# Mutational analysis of a nanobody designed against ribosomal protein uS17

The target was uS17, a protein of the small ribosomal subunit, from an unclassified Candidatus Saccharibacteria organism. The site comprised a β-strand surface and adjoining loops, with small aliphatic and hydroxyl side chains flanked by charged ones. All structures and binding changes were computed from modelled interfaces, not measured.

Target sequence: MARTMTGVVSSARGNKTIVVTVATRKTHPLYKKQYTFSKKFMAHDESNEANQGDTVVIAETRPLSARKRFILRDIVERAGVEHKGAADEAILEKPAESEESAE

Starting nanobody: QVQLVESGGGLVQPGGSLRLSCAASRSLDDMMYVGWYRQAPGKERESVASHIIGEPPNYADSVKGRFTISRDNAKNTVYLQMNSLKPEDTAVYYCTTLEIGRRRNSWGQGTQVTVSS

Structure prediction before any mutation:
């Protein structure tokens, strides 16, 4: 069965590509102390539907590129807000009226 | 599943400050994600501040420079320091976490913040 992991989207700036941070607890075999290990995975998001901060499930798949071996399987929890930054939908996408980053 | 209890809300004048607390029933070392969300009457819930393990904190543009998320692992408590409060910050504030190995977030009950003269 395909390996799945749950993580949080740390970047969604790429087209159809997200970066997901996945954390696990590990125990050092010699020192017996627990520590947290995190790693970032690139996953394919065909519809560009995941946003930074979303809790997602990604699944292992055949390599889609050199570094992209996972696909977005489910968005379990959204951040709850559609705009991902100040005025990113109105000012910067359409009619910035010659004052793009200033506003 | 971890239990979260928010506190520290209240009525404050514009320009004032509040610190929200979120007490967790489990160690914060087990949380890969902690966050604060808010919901004003008649509006959708929105992210305010969040912290993914291994990343810097992230903030909504409307609160950058005014709000700071932090934690005290000894007390298993996440904080939201809110400065320069505006009437637009009036909302119920919710704490959320994603425990390592879990697939769903845990949520607190919320604490009311009201900014009014």

Residues were numbered sequentially along each chain, not by an antibody scheme, and belong to the binder unless labelled as the target's. Each step was compared with the parent, the best design up to that point.

## 1. N58→Y

The N58→Y variant's affinity was estimated to be higher than the parent's. In CDR2, N58 had only grazed target Q52, whereas tyrosine packed against it, probably because the ring offered a broader surface. Nearby, E55 gained a hydrogen bond to target T21. The variant became the parent.

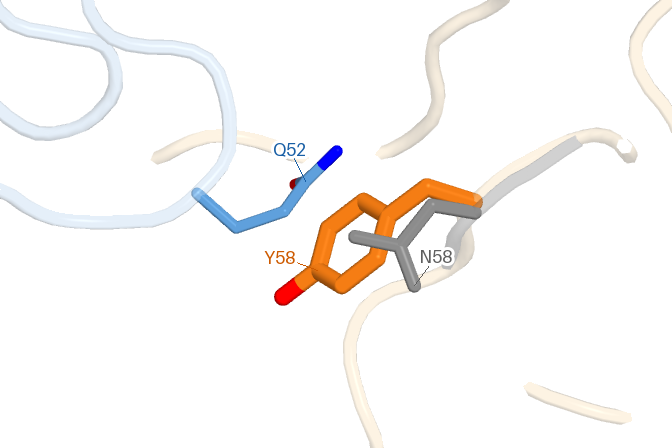
N58→Y beside target Q52, with the old side chain gray, the new one orange and target residues blue. Each close-up shows one of several predicted models, with close polar atoms joined by dashes; some don't hold up in repeat predictions, and the text doesn't count them.

## 2. R104→H

Per the model, R104→H probably left recognition of the target intact. This CDR3 position still packed on target V76, and histidine added a hydrogen bond to target E77 without evident benefit. The parent was retained.

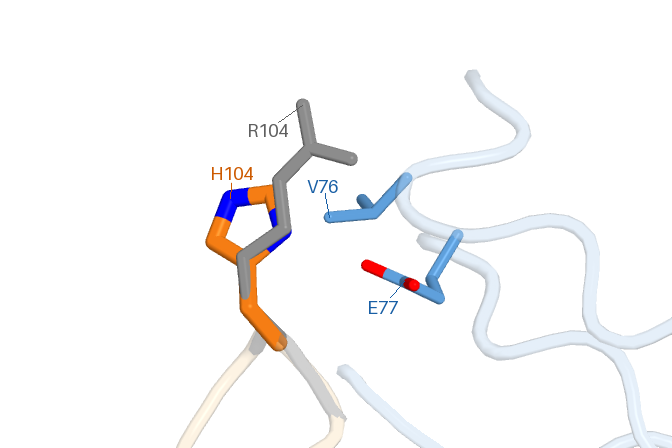
R104→H with target V76 and E77.

## 3. Y58→P

When Y58→P was introduced, the predicted complex was much weaker. Packing on target Q52 nearly vanished and the binder shifted. Proline lacks the aromatic ring's reach and may also have strained the backbone. Y58 was kept.

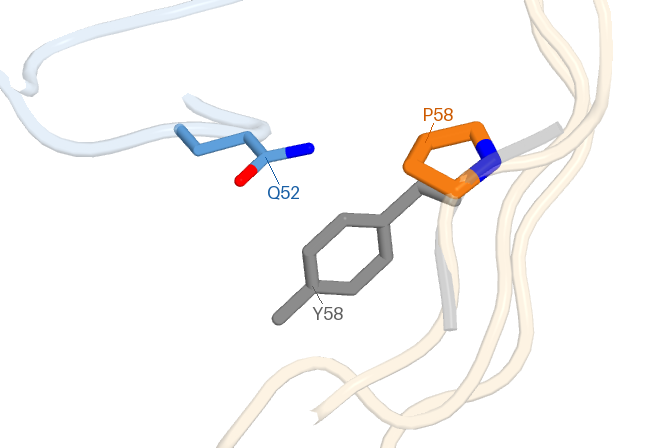
Y58→P with target Q52.

## 4. D30→L/Y58→F/I100→K

Scoring D30→L/Y58→F/I100→K suggested far poorer predicted binding, and no reliable complex emerged. In the parent, D30 of CDR1 formed a salt bridge with target R25, and I100 of CDR3 lay against target A23, T24, R25 and T36. Removing the acid while placing lysine near that arginine was plausibly unfavorable, although Y58 also lost its hydroxyl.

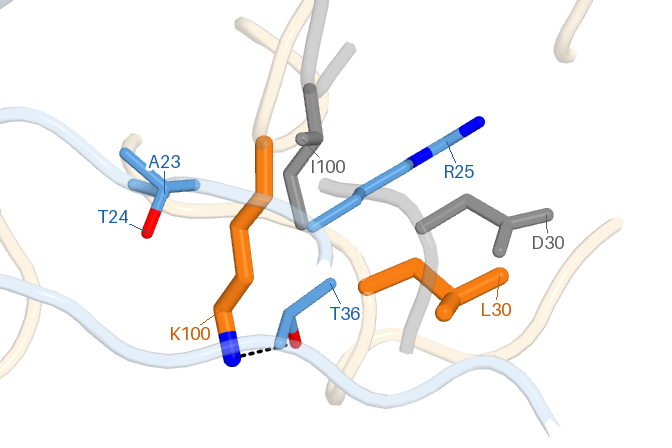
I100→K and D30→L with target A23, T24, R25 and T36.

## 5. D30→W/R102→K/R103→L

The predicted effect of D30→W/R102→K/R103→L was weaker binding. Tryptophan packed on target R25 but could not form the salt bridge. In CDR3, L103 touched target T6 without arginine's hydrogen bond, and position 102 remained peripheral. Either lost polar interaction could have contributed.

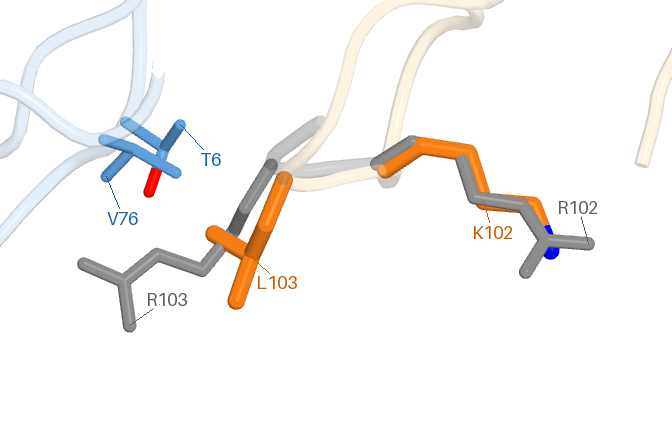
R103→L and R102→K with target T6 and V76.

## 6. G54→Y/P57→L

G54→Y/P57→L was predicted to render the binder more potent at binding than the parent. Where glycine had made no stable contact, Y54 packed on target T36 and hydrogen-bonded to its backbone. Position 57 stayed off the interface, but the binder shifted, so an effect of leucine on CDR2 shape remained possible. Both mutations were carried forward.

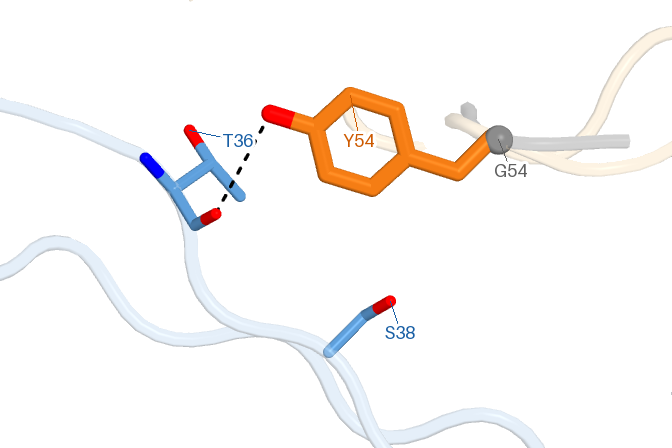
G54→Y with target T36 and S38.

## 7. M32→L/Y54→G

Affinity for the M32→L/Y54→G variant was estimated to be lower than the parent's. In CDR1, leucine kept methionine's packing on target V8 and A23 but exchanged target T21 for G7. Glycine gave up the contacts with target T36, and a salt bridge from E55 to target K40 did not compensate. The result supported a role for Y54 without isolating it.

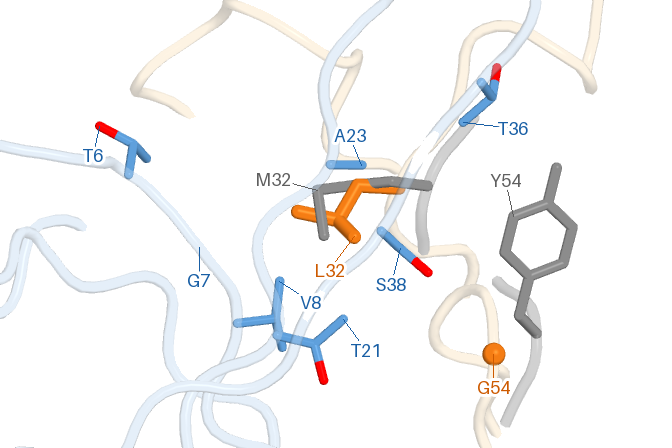
M32→L and Y54→G with target V8, T21, A23 and T36.

## 8. R104→P

According to the model, R104→P probably impaired recognition. Proline only brushed target V76, on which arginine had packed, and R103 moved its packing from target T6 to V76. Since histidine had been tolerated, the cost probably lay in proline's short reach or rigid backbone rather than the lost charge.

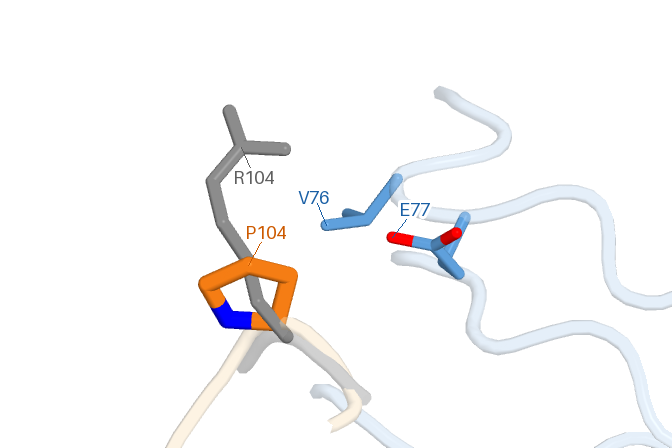
R104→P with target V76 and E77.

## 9. E55→G/Y58→N/N105→A

With E55→G/Y58→N/N105→A, the modelled complex was much weaker and its geometry uncertain. The mutations removed side chains that had engaged target T21 and K40 (E55), Q52 and E82 (Y58), and T55 and E77 (N105). Reversing step 1 probably accounted for part of the loss.

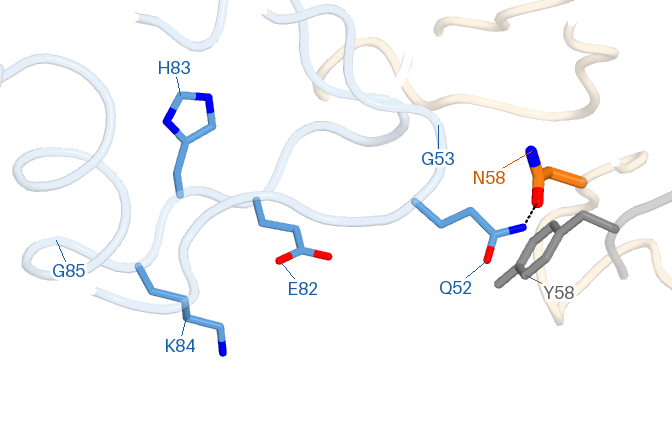
Y58→N with target Q52, G53 and E82.

## 10. Y33→K/Y58→F/I100→L

Scoring Y33→K/Y58→F/I100→L pointed to far poorer computed binding, with no dependable placement on the target. Y33 of CDR1 had covered target V8 and G53, a nonpolar patch seemingly ill suited to lysine. The subtler mutations removed the Y58 hydroxyl and altered the branching at position 100, and neither could be excluded as a cause.

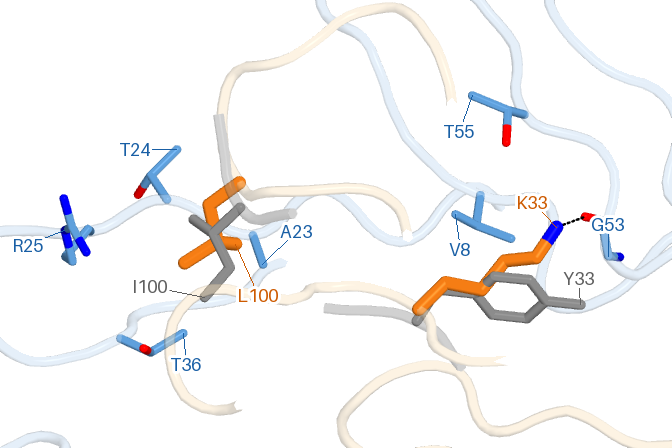
I100→L and Y33→K with target V8, A23, R25, T36 and G53.

## 11. Y54→P/I100→R/R103→I

The expected effect of Y54→P/I100→R/R103→I was much weaker binding, and the variant could not be docked with confidence. It lacked the tyrosine that had bonded to target T36 and the arginine that had packed on target T6. Arginine at position 100 may also have been repelled by target R25.

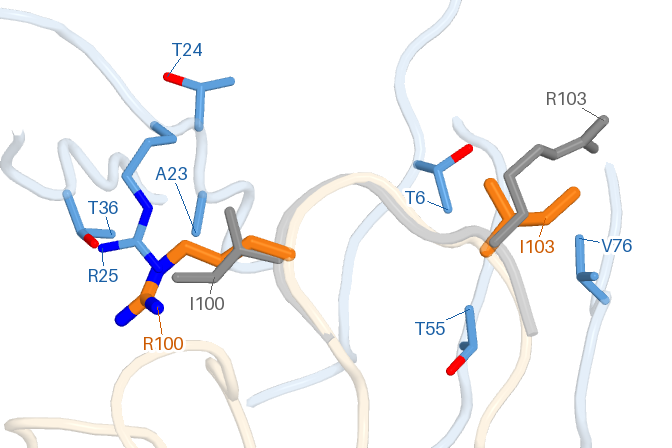
I100→R and R103→I with target T6, A23, R25 and T36.

## 12. S50→V/Y54→L

S50→V/Y54→L appeared in the model to make the binder far less potent. Leucine packed on target S38 instead of T36 and could not supply tyrosine's hydrogen bond. E55 lost its bond to target T21 but formed a salt bridge with target K40. V50 in CDR2, like serine, scarcely reached target Q52, so its share of the loss was unclear.

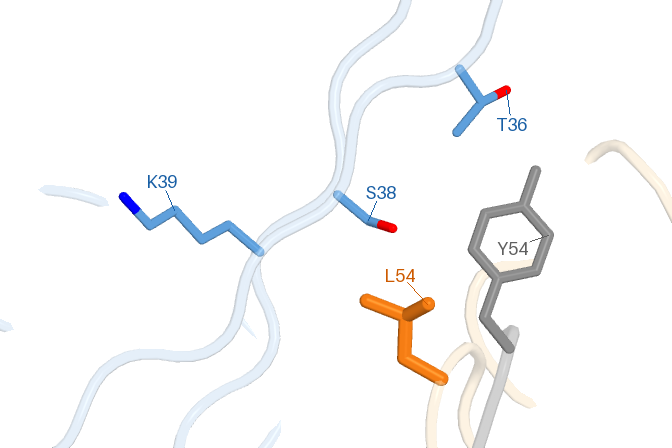
Y54→L with target T36, S38 and K39.

## 13. L98→T/I100→A/R103→L

The L98→T/I100→A/R103→L variant's affinity was estimated to be far below the parent's, and no convincing complex was obtained. All these CDR3 side chains became shorter. They had packed on target T55, the patch around target A23, and target T6, respectively, so lost surface coverage was a plausible cause.

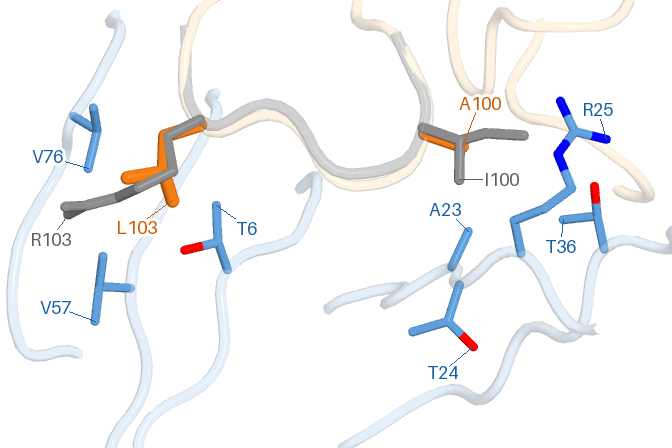
I100→A and R103→L with target T6, A23, R25 and T36.

## 14. N105→H

Per the model, N105→H probably left recognition essentially unchanged. Histidine preserved this CDR3 position's hydrogen bond to target T55 and added bonds to target E77 and the backbone of target G53. S50 also bonded to target Q52 and L98 reached target V8, while E55 lost packing on target K40. The added contacts brought no clear gain, and the parent was retained.

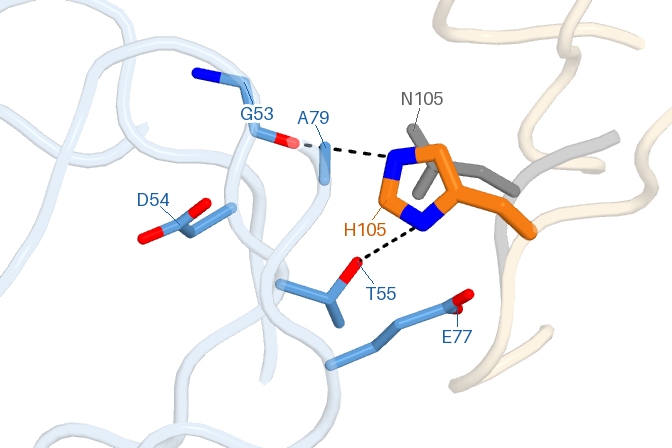
N105→H with target G53, T55, E77 and A79.

## 15. I53→K

When I53→K was introduced, the computed complex was much weaker. Both side chains packed on target T36 from CDR2, so the contacts did not explain the loss. Placing a charge near the basic target residues R25 and K40 may have been costly.

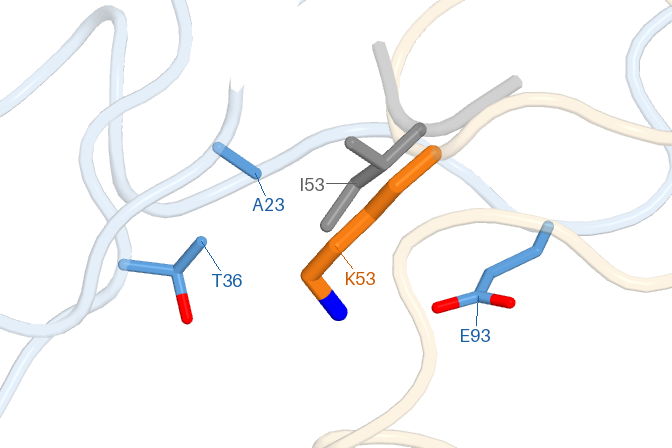
I53→K with target A23, T36 and E93.

## 16. Y33→L/S50→N/N105→H

Scoring Y33→L/S50→N/N105→H suggested better predicted binding. L33 kept contact with target G53 and left target V8, on which L98 now packed. The longer N50 hydrogen-bonded to target Q52, which serine had barely reached. H105 bonded to target G53 and E77 and packed on target A79, though its bond to target T55 was absent. E55 also formed a salt bridge with target K40.

Because N105→H alone had been neutral, the gain apparently required at least one of the other mutations. All three were carried forward.

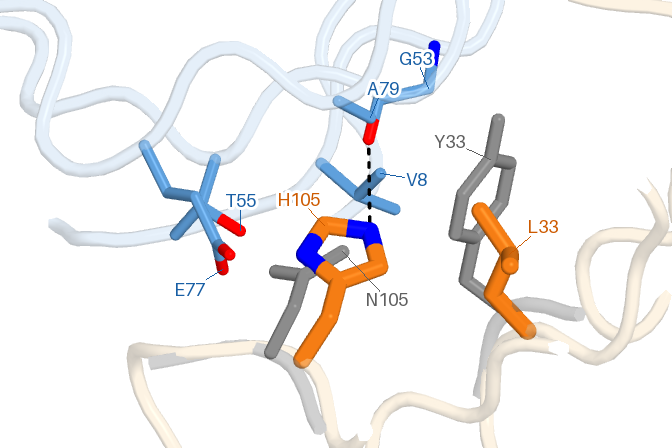
N105→H and Y33→L with target V8, G53, T55, E77 and A79.

## 17. I52→F/E55→D/R103→K

The predicted effect of I52→F/E55→D/R103→K was much weaker binding. In CDR2, phenylalanine exchanged target T21 for V9, while the shorter D55 kept the salt bridge to target K40 but lost packing. K103 lacked arginine's hydrogen bond to target T6, and framework bonds to target E77 and H83 disappeared. Preserving charge and hydrophobicity was apparently insufficient when shape changed.

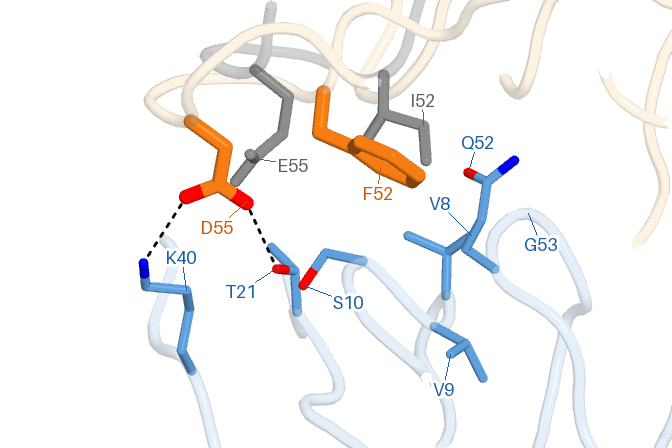
I52→F and E55→D with target V8, V9, S10, T21 and K40.

## 18. L98→G

L98→G was predicted to leave the binder far less potent than the parent. Packing on target V8 vanished, as did hydrogen bonds from R103 to target T55, H105 to target G53 and E46 to target H83. Leucine probably both covered the valine and held CDR3 in position.

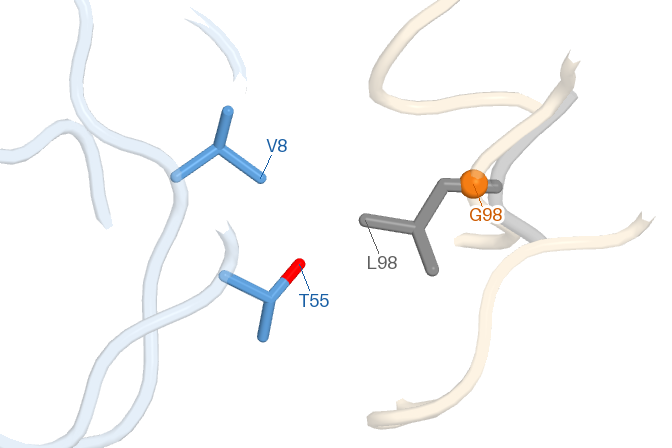
L98→G with target V8 and T55.

## 19. I52→G/R103→Q

Affinity for the I52→G/R103→Q variant was estimated to be much lower than the parent's. Glycine abandoned target V8, S10 and T21, while glutamine lost arginine's hydrogen bonds and only skimmed target T6 and V76. The binder shifted and M32 left target V8 and T21, consistent with the loss of an anchor at either position.

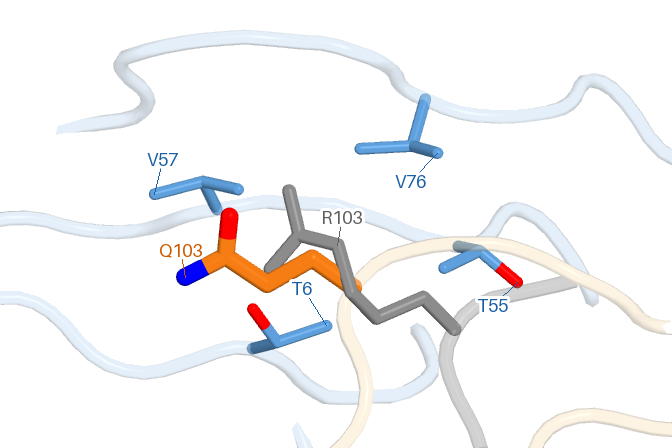
R103→Q with target T6, T55, V57 and V76.

## Final design and preferences of the target

The best design came from step 16 and carried Y33→L/S50→N/G54→Y/P57→L/N58→Y/N105→H. It was predicted to bind far better than the starting nanobody, through a confidently modelled interface.

Final sequence: QVQLVESGGGLVQPGGSLRLSCAASRSLDDMMLVGWYRQAPGKERESVANHIIYEPLYYADSVKGRFTISRDNAKNTVYLQMNSLKPEDTAVYYCTTLEIGRRRHSWGQGTQVTVSS

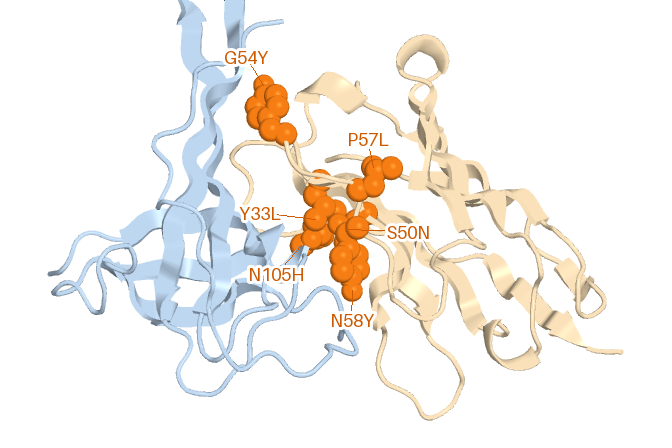
The final complex, with the target pale blue, the binder pale orange and side chains that differ from the start as orange spheres.

The predictions favored nonpolar coverage of the strand surface: M32, I52 and L98 around target V8, and I53 and I100 near target T36. Tyrosine was favored at position 58, against target Q52 and E82, and at position 54, which finally rested on target S38. Single mutations supported I53, Y58 and L98 most directly, whereas the other assignments rested on combined changes.

Around this core, the favored design paired acidic D30 and E55 with target R25 and K40. It placed hydrogen-bonding N50, R103 and H105 at target Q52, T6 and E77, respectively, while framework residues 44–47 held the target segment from R78 to H83. Position 104 accepted arginine or histidine.

The predictions argued against lysine at position 53, proline at 58 or 104, and truncation of L98. Less directly, they disfavored replacing I52, Y54, I100 or R103, and bringing positive charge near target R25.